# Fitting a nanobody to a helical patch of a DUF3572 protein

A threonine stands out among the hydrophobic helical residues of this site, offering both a methyl group for packing and a hydroxyl for hydrogen bonding. It belongs to the target, a DUF3572 domain-containing protein from Hyphomicrobiales. Every structure and binding effect described here is computed, not measured.

Target sequence: MQNRSIPRFKQRLSSQDAEILAIAALTFLAAEPERLERFVALSGLTPENLRAAAATPGFLAAVLDHLCSDELLLLAFAANGEHDPAMIEEARTILSPPPTEA

Starting nanobody: QVQLQESGGGLVQAGGSLRVSCAASGRKLSNYFFAWFRQAPGKEREFLAAMLFDIFTLYGDSVRGRFTISRDYAKNSVDLQLDGLRPEDTAVYYCAAIKPGRNPTKIEHYDYWGQGTQVTVSS

Computed backbone of the complex, before any changes:
Amino acid sequence: MQNRSIPRFKQRLSSQDAEILAIAALTFLAAEPERLERFVALSGLTPENLRAAAATPGFLAAVLDHLCSDELLLLAFAANGEHDPAMIEEARTILSPPPTEA
Amino acid sequence: QVQLQESGGGLVQAGGSLRVSCAASGRKLSNYFFAWFRQAPGKEREFLAAMLFDIFTLYGDSVRGRFTISRDYAKNSVDLQLDGLRPEDTAVYYCAAIKPGRNPTKIEHYDYWGQGTQVTVSS
């Protein structure tokens, strides 16, 4: 009997699971003012519009983009909340908005 | 150093509604986020809802659309409105507190728990 290769796919996070990780990431950033300030500054947000921005469809993806672009920050978040870094990167992908026209 | 006290449980007919409340006291309450869980007899404790930053609300799949978490600023409580109750919603309902950066649906991440309030839904 031939041994056929095992399917390549892995179980994927749900959209809600990805949102949960992004919200946890935001609470992690907010626990340390310097981390939150850097996210706000790099995102082009201001402290005044952050609450309104949090209600927009792209906000949680932006939180995860920020973490995933900084390996030390990503690993700090993962260690603090016992998250799998690969799952955090998958969550960023799930929440990413579709491409827009240039 | 956080103490949580649930209230508002009781007996209700199927299809009915009930509101449970969680009062928190202690030190450094601003360092915590609050959530509701429940535990039916013979089952594991189940995540129901969490409120983070008073902006984001999360719900477990079994209760989405029926239960609503909210903050009552006058009472300084975190409330869970239970609508469309069914006999399978019969359980002890628990309030719990979690630190920043952790997944609020994972029971093992919660540091403080209330004593619970019994909700019983009759047929």
């Amino acid at each position: 009997m031939q041994n056929r290769s095992i399917p390549r796919f892995k179980q994927r996070l749900s959209s809600q699971d990805a949102e949960i990780l992004a919200i946890a990431a935001l609470t992690f950033l907010a626990a340390e003012p310097e981390r939150l300030e850097r996210f706000v500054a790099l995102s082009g947000l201001t402290p005044e519009n952050l609450r309104a921005a949090a209600a927009t469809p792209g906000f949680l993806a932006a939180v995860l983009d920020h973490l995933c672009s900084d390996e030390l920050l990503l690993l700090a978040f993962a260690a603090n909340g016992e998250h799998d870094p690969a799952m955090i990167e998958e969550a960023r992908t799930i929440l990413s908005p579709p491409p827009t026209e240039a | 150093q956080v103490q949580l006290q649930e209230s508002g449980g009781g007996l209700v007919q199927a299809g009915g509604s009930l509101r449970v409340s969680c009062a928190a006291s202690g030190r450094k309450l601003s360092n915590y986020f609050f959530a509701w869980f429940r535990q039916a007899p013979g089952k594991e404790r189940e995540f129901l809802a969490a409120m983070l930053f008073d902006i984001f609300t999360l719900y477990g799949d079994s209760v989405r659309g029926r239960f609503t978490i909210s903050r009552d600023y006058a009472k300084n409580s975190v409330d869970l409105q239970l609508d469309g109750l069914r006999p399978e919603d019969t359980a002890v309902y628990y309030c719990a507190a979690i630190k920043p950066g952790r997944n609020p649906t994972k029971i093992e991440h919660y540091d403080y728990w209330g004593q619970g309030t019994q909700v019983t839904v009759s047929s």

Numbering runs sequentially along each chain, not by an antibody scheme. The threonine is target T27, and around it gather binder F33 from CDR1, L52 and F53 from CDR2, and P100 and G101 from CDR3. Each variant is built on and compared with the template, the best design up to that point.

## L58G + Y59L + P100T

L58G + Y59L + P100T is predicted to destabilize the complex severely. In the template, binder L58 lies against target I20 and I23, while P100 rests on target T27 and A31 and hydrogen-bonds through its backbone to N80. Binder Y59, in CDR2, has no steady partner. The variant cannot be placed reliably, but losing the leucine side chain and the rigid proline ring could loosen both loops.

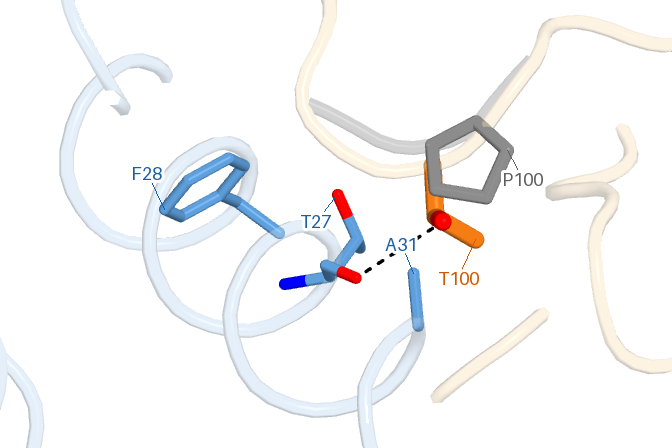
Binder P100T, with the old side chain in gray, the new one in orange, and target T27, F28 and A31 in blue. These views use one predicted model apiece and draw its polar contacts as dashes; a bond that most other predictions lack is treated as absent in the text.

## F53S + Y59R + P100K

A large destabilization is also predicted for F53S + Y59R + P100K. Binder F53 covers target L26, T27 and A30, a surface serine is too small to span. No dependable pose emerges, so I cannot separate that probable loss from the effect of two new positive charges.

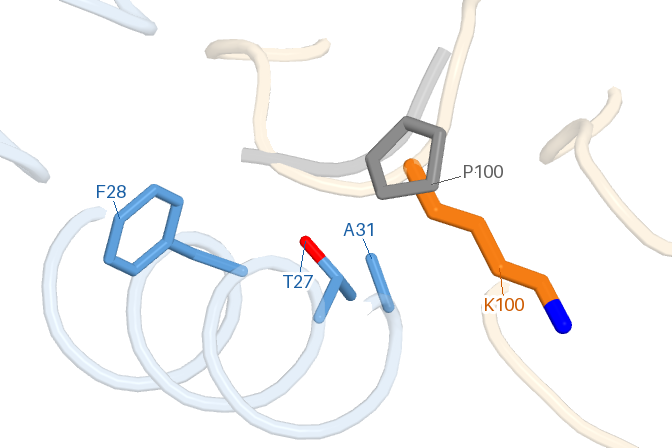
Binder P100K near target T27, F28 and A31, with the variant laid onto the template's pose.

## F33L + F53R + L58W

With F33L + F53R + L58W, the modelled complex is far less stable. Binder L33 only grazes target T27, where the phenyl ring packed. R53 trades nonpolar packing for a hydrogen bond to the backbone of target A30, and W58 keeps target I23 but loses I20. The hydrogen bond apparently cannot repay the thinner hydrophobic coverage.

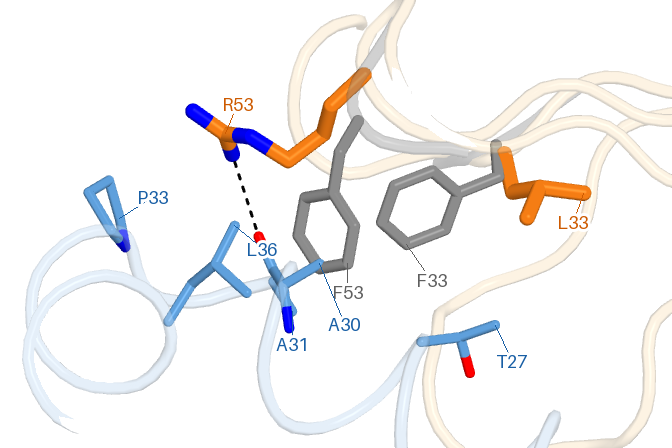
Binder F53R and F33L near target T27, A30 and A31, with the old binder laid onto the new pose.

## P100L + R102G + K106Y

The CDR3 replacements P100L + R102G + K106Y are predicted to destabilize the complex strongly. Binder L100 retains target A31 but loses T27 and the bond to N80. Binder G101 gives up its bond to target H83, although it and G102 gain backbone hydrogen bonds to T27. Binder R102 made only glancing contacts, and position 106 has no steady partner either way. The loop seems to rearrange at the expense of its hold on target N80 and H83.

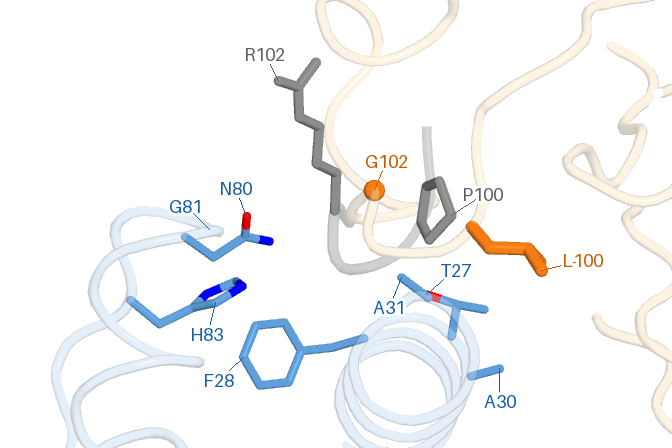
Binder P100L and R102G with target T27, A31, N80 and H83.

## L52Y + I55V + F56V

L52Y + I55V + F56V, all in CDR2, leaves predicted stability about unchanged, and the template stays. Binder Y52 still meets target I23 and T27, and V55 still meets target R51. Binder F56 reached target I23, L26, A54, F59 and L60, whereas valine reaches only I23. The contacts do not explain why that loss is tolerated, though the larger tyrosine might compensate.

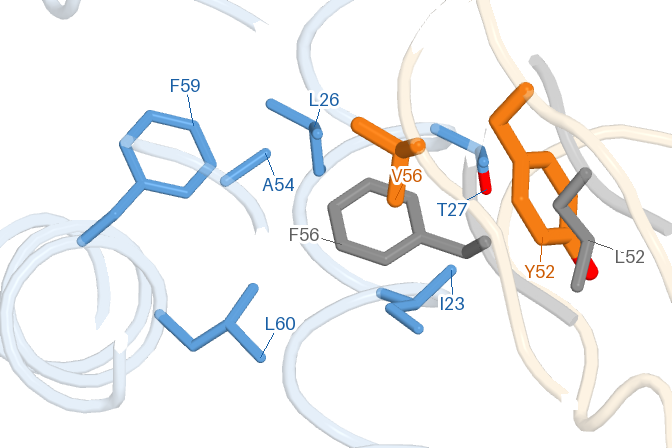
Binder F56V and L52Y with target I23, L26, T27, A54, F59 and L60.

## F53K + F56P + Y59F

The prediction for F53K + F56P + Y59F is a less stable complex. Both original phenylalanines lose their packing, with K53 merely brushing target A30 and P56 brushing target R51. There are gains: binder F59 meets target Q16 and I20, binder L52 reaches target L26, and binder R64 forms a salt bridge with target E19. These appear insufficient to make up for the two rings.

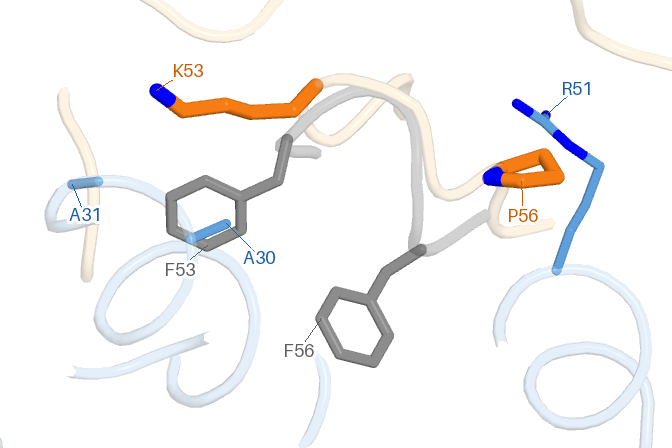
Binder F56P and F53K near target A30, A31 and R51, with the old binder laid onto the new pose.

## F53Y + F56Y + L58E

F53Y + F56Y + L58E sharply destabilizes the predicted complex. Three CDR2 side chains that lay on largely nonpolar surface, including target I20, I23 and L26, acquire hydroxyls or a carboxylate. Stripping water from such groups is costly, which is a plausible explanation, but there is no trustworthy pose to check it against.

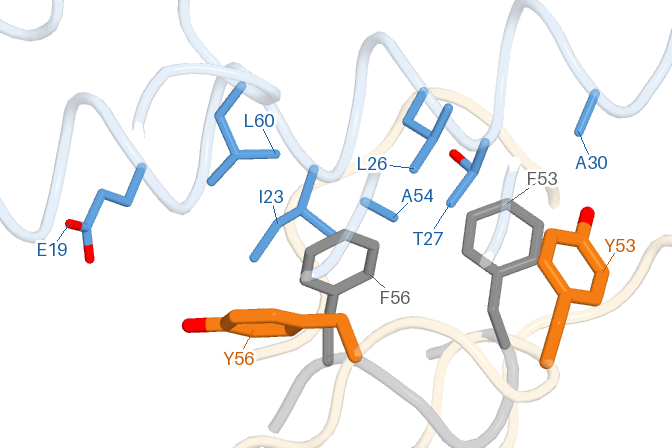
Binder F56Y and F53Y with target I23, L26, T27, A30, A54 and L60.

## F33Y + F53L + P104Y

F33Y + F53L + P104Y is predicted to stabilize the complex, and this variant becomes the template. Binder Y33 keeps an aromatic ring on target T27. L53 gives up target A30 but still supplies hydrocarbon to L26 and T27. In CDR3, P104 lay against target I20, while Y104 has no persistent partner in this model. The contacts offer no clear reason for the gain, and no single replacement can take the credit.

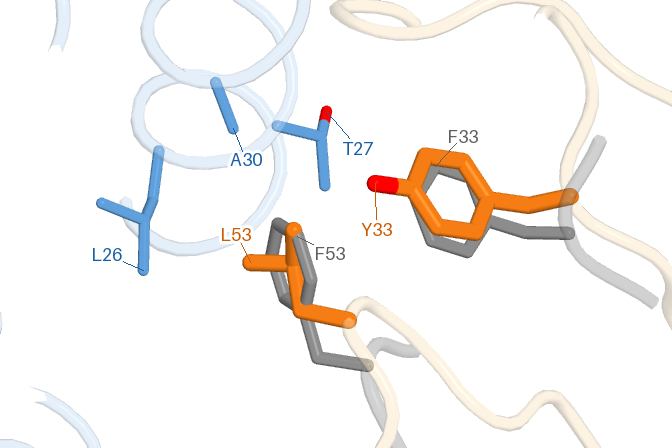
Binder F53L and F33Y with target L26, T27 and A30.

## I55L + F56M + P100K

Against the new template, I55L + F56M + P100K is predicted to be strongly destabilizing. Binder L55 keeps target R51, but M56 holds only target I23, losing L26, A54 and L60. Nearby, binder L53 shifts from target T27 to A30 as binder L52 picks up T27. K100 preserves the proline's contacts, so any cost there may lie in charge or loop flexibility.

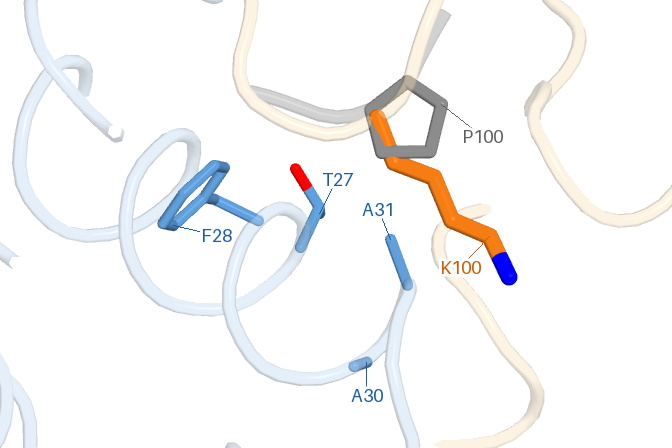
Binder P100K with target T27, F28, A30 and A31.

## L53F + G101Q + Y104W

Computed stability falls steeply with L53F + G101Q + Y104W, and the binder's placement becomes uncertain. Position 53 simply regains its starting residue, and Y104 had no steady contact. My suspicion falls on G101, whose backbone bonds to target T27 and H83 may leave little room for a side chain, though this variant does not isolate it.

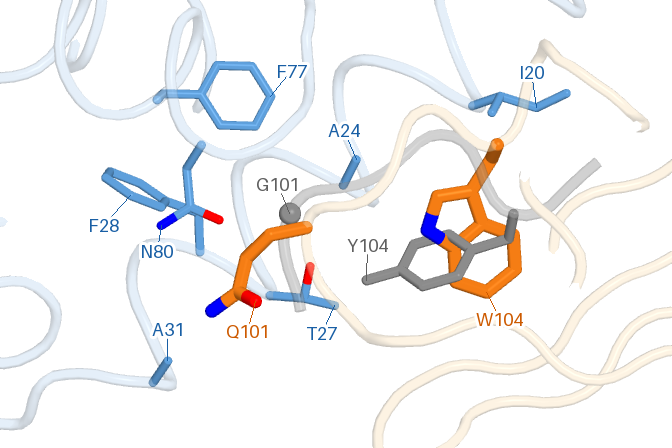
Binder G101Q and Y104W with target I20, A24, T27, F28, F77 and N80.

## D54Q + F56Y + P100M

D54Q + F56Y + P100M is expected to destabilize the complex greatly. In the template, CDR2 residue D54 makes a backbone hydrogen bond to target R51. The variant alters that residue, adds a hydroxyl to the ring facing target L26 and L60, and removes the proline from target T27. Without a reliable pose, the share of each remains unknown.

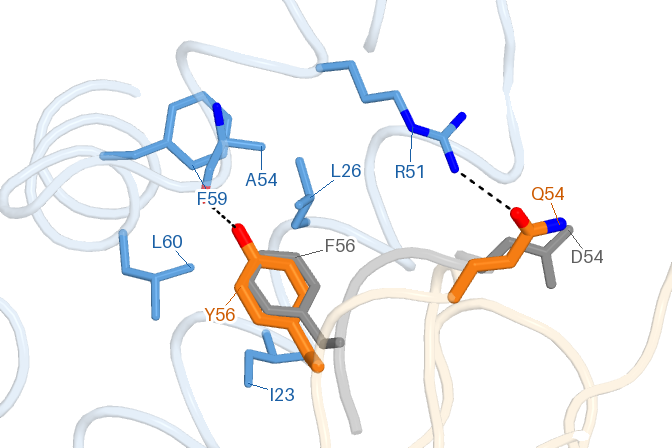
Binder F56Y and D54Q with target I23, L26, R51, A54, F59 and L60.

## F56R + Y59M + P100A

For F56R + Y59M + P100A, the model gives a much less stable complex. Binder R56 reaches target L60 and hydrogen-bonds to the backbone of target A54, but abandons I23 and L26. Binder A100 keeps target T27 and N80 while losing A31, and M59 stays unengaged. A charge in a greasy hollow and a smaller residue at 100 could both contribute.

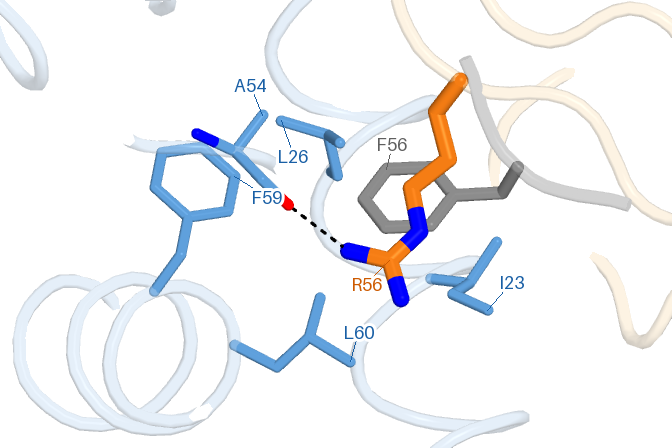
Binder F56R with target I23, L26, A54, F59 and L60.

## L52R + I55G + P100L

Heavy destabilization is predicted for L52R + I55G + P100L, which finds no convincing pose. Binder L52 had rested on target I23, and I55 on target R51. Arginine brings charge to a nonpolar contact, glycine leaves no side chain to pack, and leucine releases the proline's backbone restraint. Any of these might be responsible.

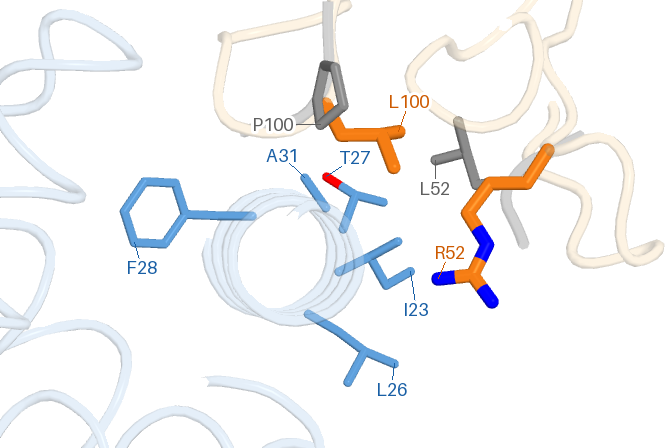
Binder P100L and L52R near target I23, T27 and A31, with the variant laid onto the template's pose.

## L53I + Y59F + P100G

L53I + Y59F + P100G destabilizes the modelled complex by a wide margin. The β-branched I53 keeps target L26 but loses T27. G100 retains the backbone bond to target N80 without covering T27 or A31. Binder F59 stays out of steady contact, and binder I55 gains target A54. Uncovering the threonine from two sides looks the likeliest cost.

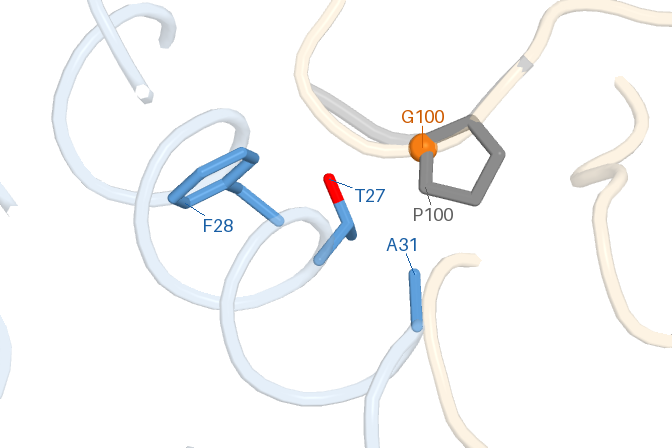
Binder P100G with target T27, F28 and A31.

## L58R + R102L + H109N

Together, L58R + R102L + H109N are predicted to stabilize the complex, and all three enter the template. Binder R58 keeps the contact with target I23 and adds a salt bridge to target E19, a good match for arginine's aliphatic stem and charged tip. In CDR3, L102 settles against target G81, where arginine only skimmed A24, N80, G81 and H83. N109 drops the histidine's faint contacts with target G81 and E82, and binder L52 regains target T27. The salt bridge is an attractive explanation, but it is not tested alone.

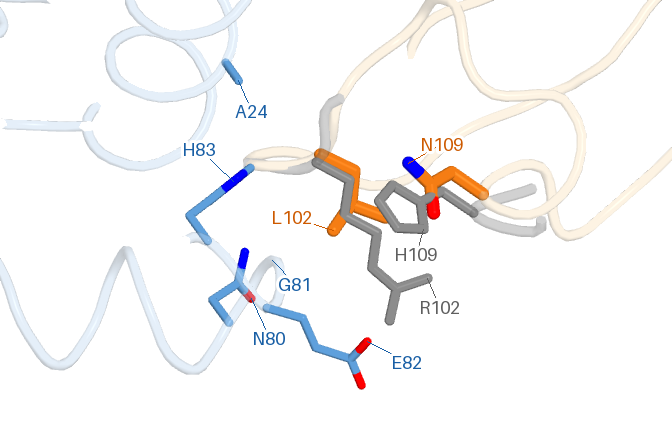
Binder R102L and H109N with target A24, N80, G81, E82 and H83.

## D54N + P100Q + N103L

D54N + P100Q + N103L brings a large predicted loss of stability. In CDR3, L103 extends from target I20 to L21 and H83. However, Q100 loses target A31 and the N80 bond, N54 loses the bond to target R51, and binder L52 slips off target T27. The extra hydrophobic contact seems not to offset these losses.

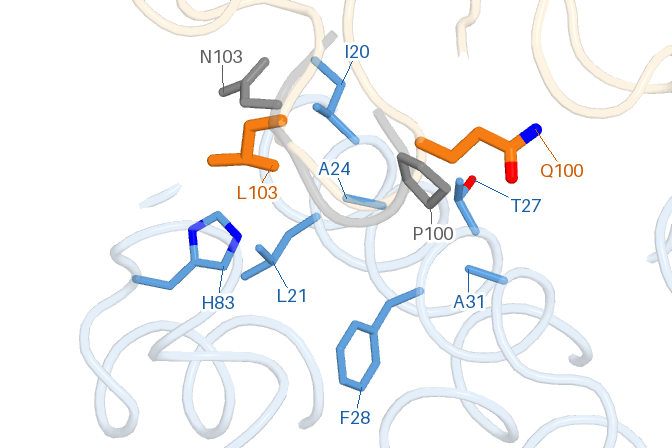
Binder P100Q and N103L with target I20, L21, T27, A31 and H83.

## N31K + P100K + L102K

N31K + P100K + L102K is predicted to destabilize the complex severely. Binder N31, in CDR1, had no steady partner, but the other lysines replace nonpolar residues lying on target T27, A31 and G81. Added charge and a looser CDR3 are reasonable suspects, although the pose is too uncertain to confirm either.

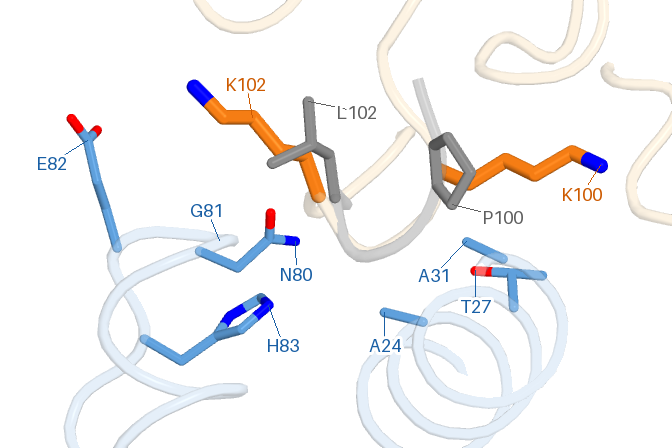
Binder P100K and L102K with target T27, A31, N80, G81 and E82.

## The final design and what the target favors

The best design overall carries F33Y + F53L + L58R + R102L + P104Y + H109N. It is predicted to form a more stable complex than the starting nanobody, with a confidently modelled interface.

Final sequence: QVQLQESGGGLVQAGGSLRVSCAASGRKLSNYYFAWFRQAPGKEREFLAAMLLDIFTRYGDSVRGRFTISRDYAKNSVDLQLDGLRPEDTAVYYCAAIKPGLNYTKIENYDYWGQGTQVTVSS

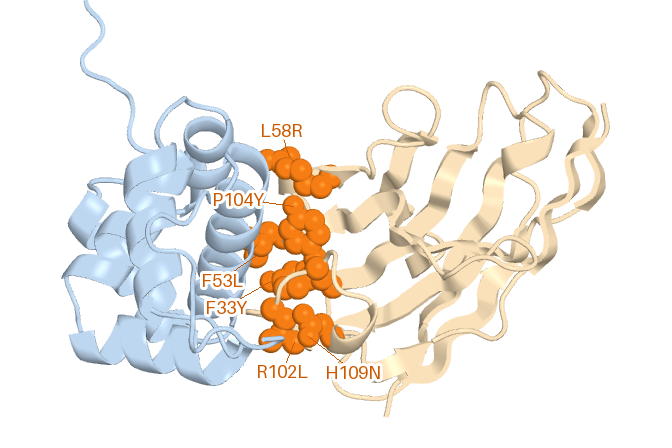
The whole final complex, with the target in pale blue, the binder in pale orange and side chains that differ from the start as orange spheres.

The predictions favor a mostly hydrophobic cover over target I23, L26 and T27, provided by an aromatic ring at binder position 33 and leucines at 52 and 53. Binder F56 extends that cover to target A54, F59 and L60, although valine is tolerated in one combination. At the edges, binder R58 pairs with target E19, and the backbone of binder D54 bonds to target R51.

In CDR3, they favor keeping P100 and G101, whose backbones bond to target N80, T27 and H83. Every variant lacking the proline fares far worse, though each also carries other replacements. Binder L102 offers a nonpolar side chain to target G81, while N103, Y104 and T105 gather on target I20, with the tyrosine also reaching target I23 in the final model.

With the caveat that no replacement is tested singly, the predictions argue against disturbing the proline–glycine pair, putting polar or charged groups at binder 53 and 56, or placing glycine or an acid at 58. They favor nonpolar side chains at the centre of the site, and charge at the rim where it has a partner.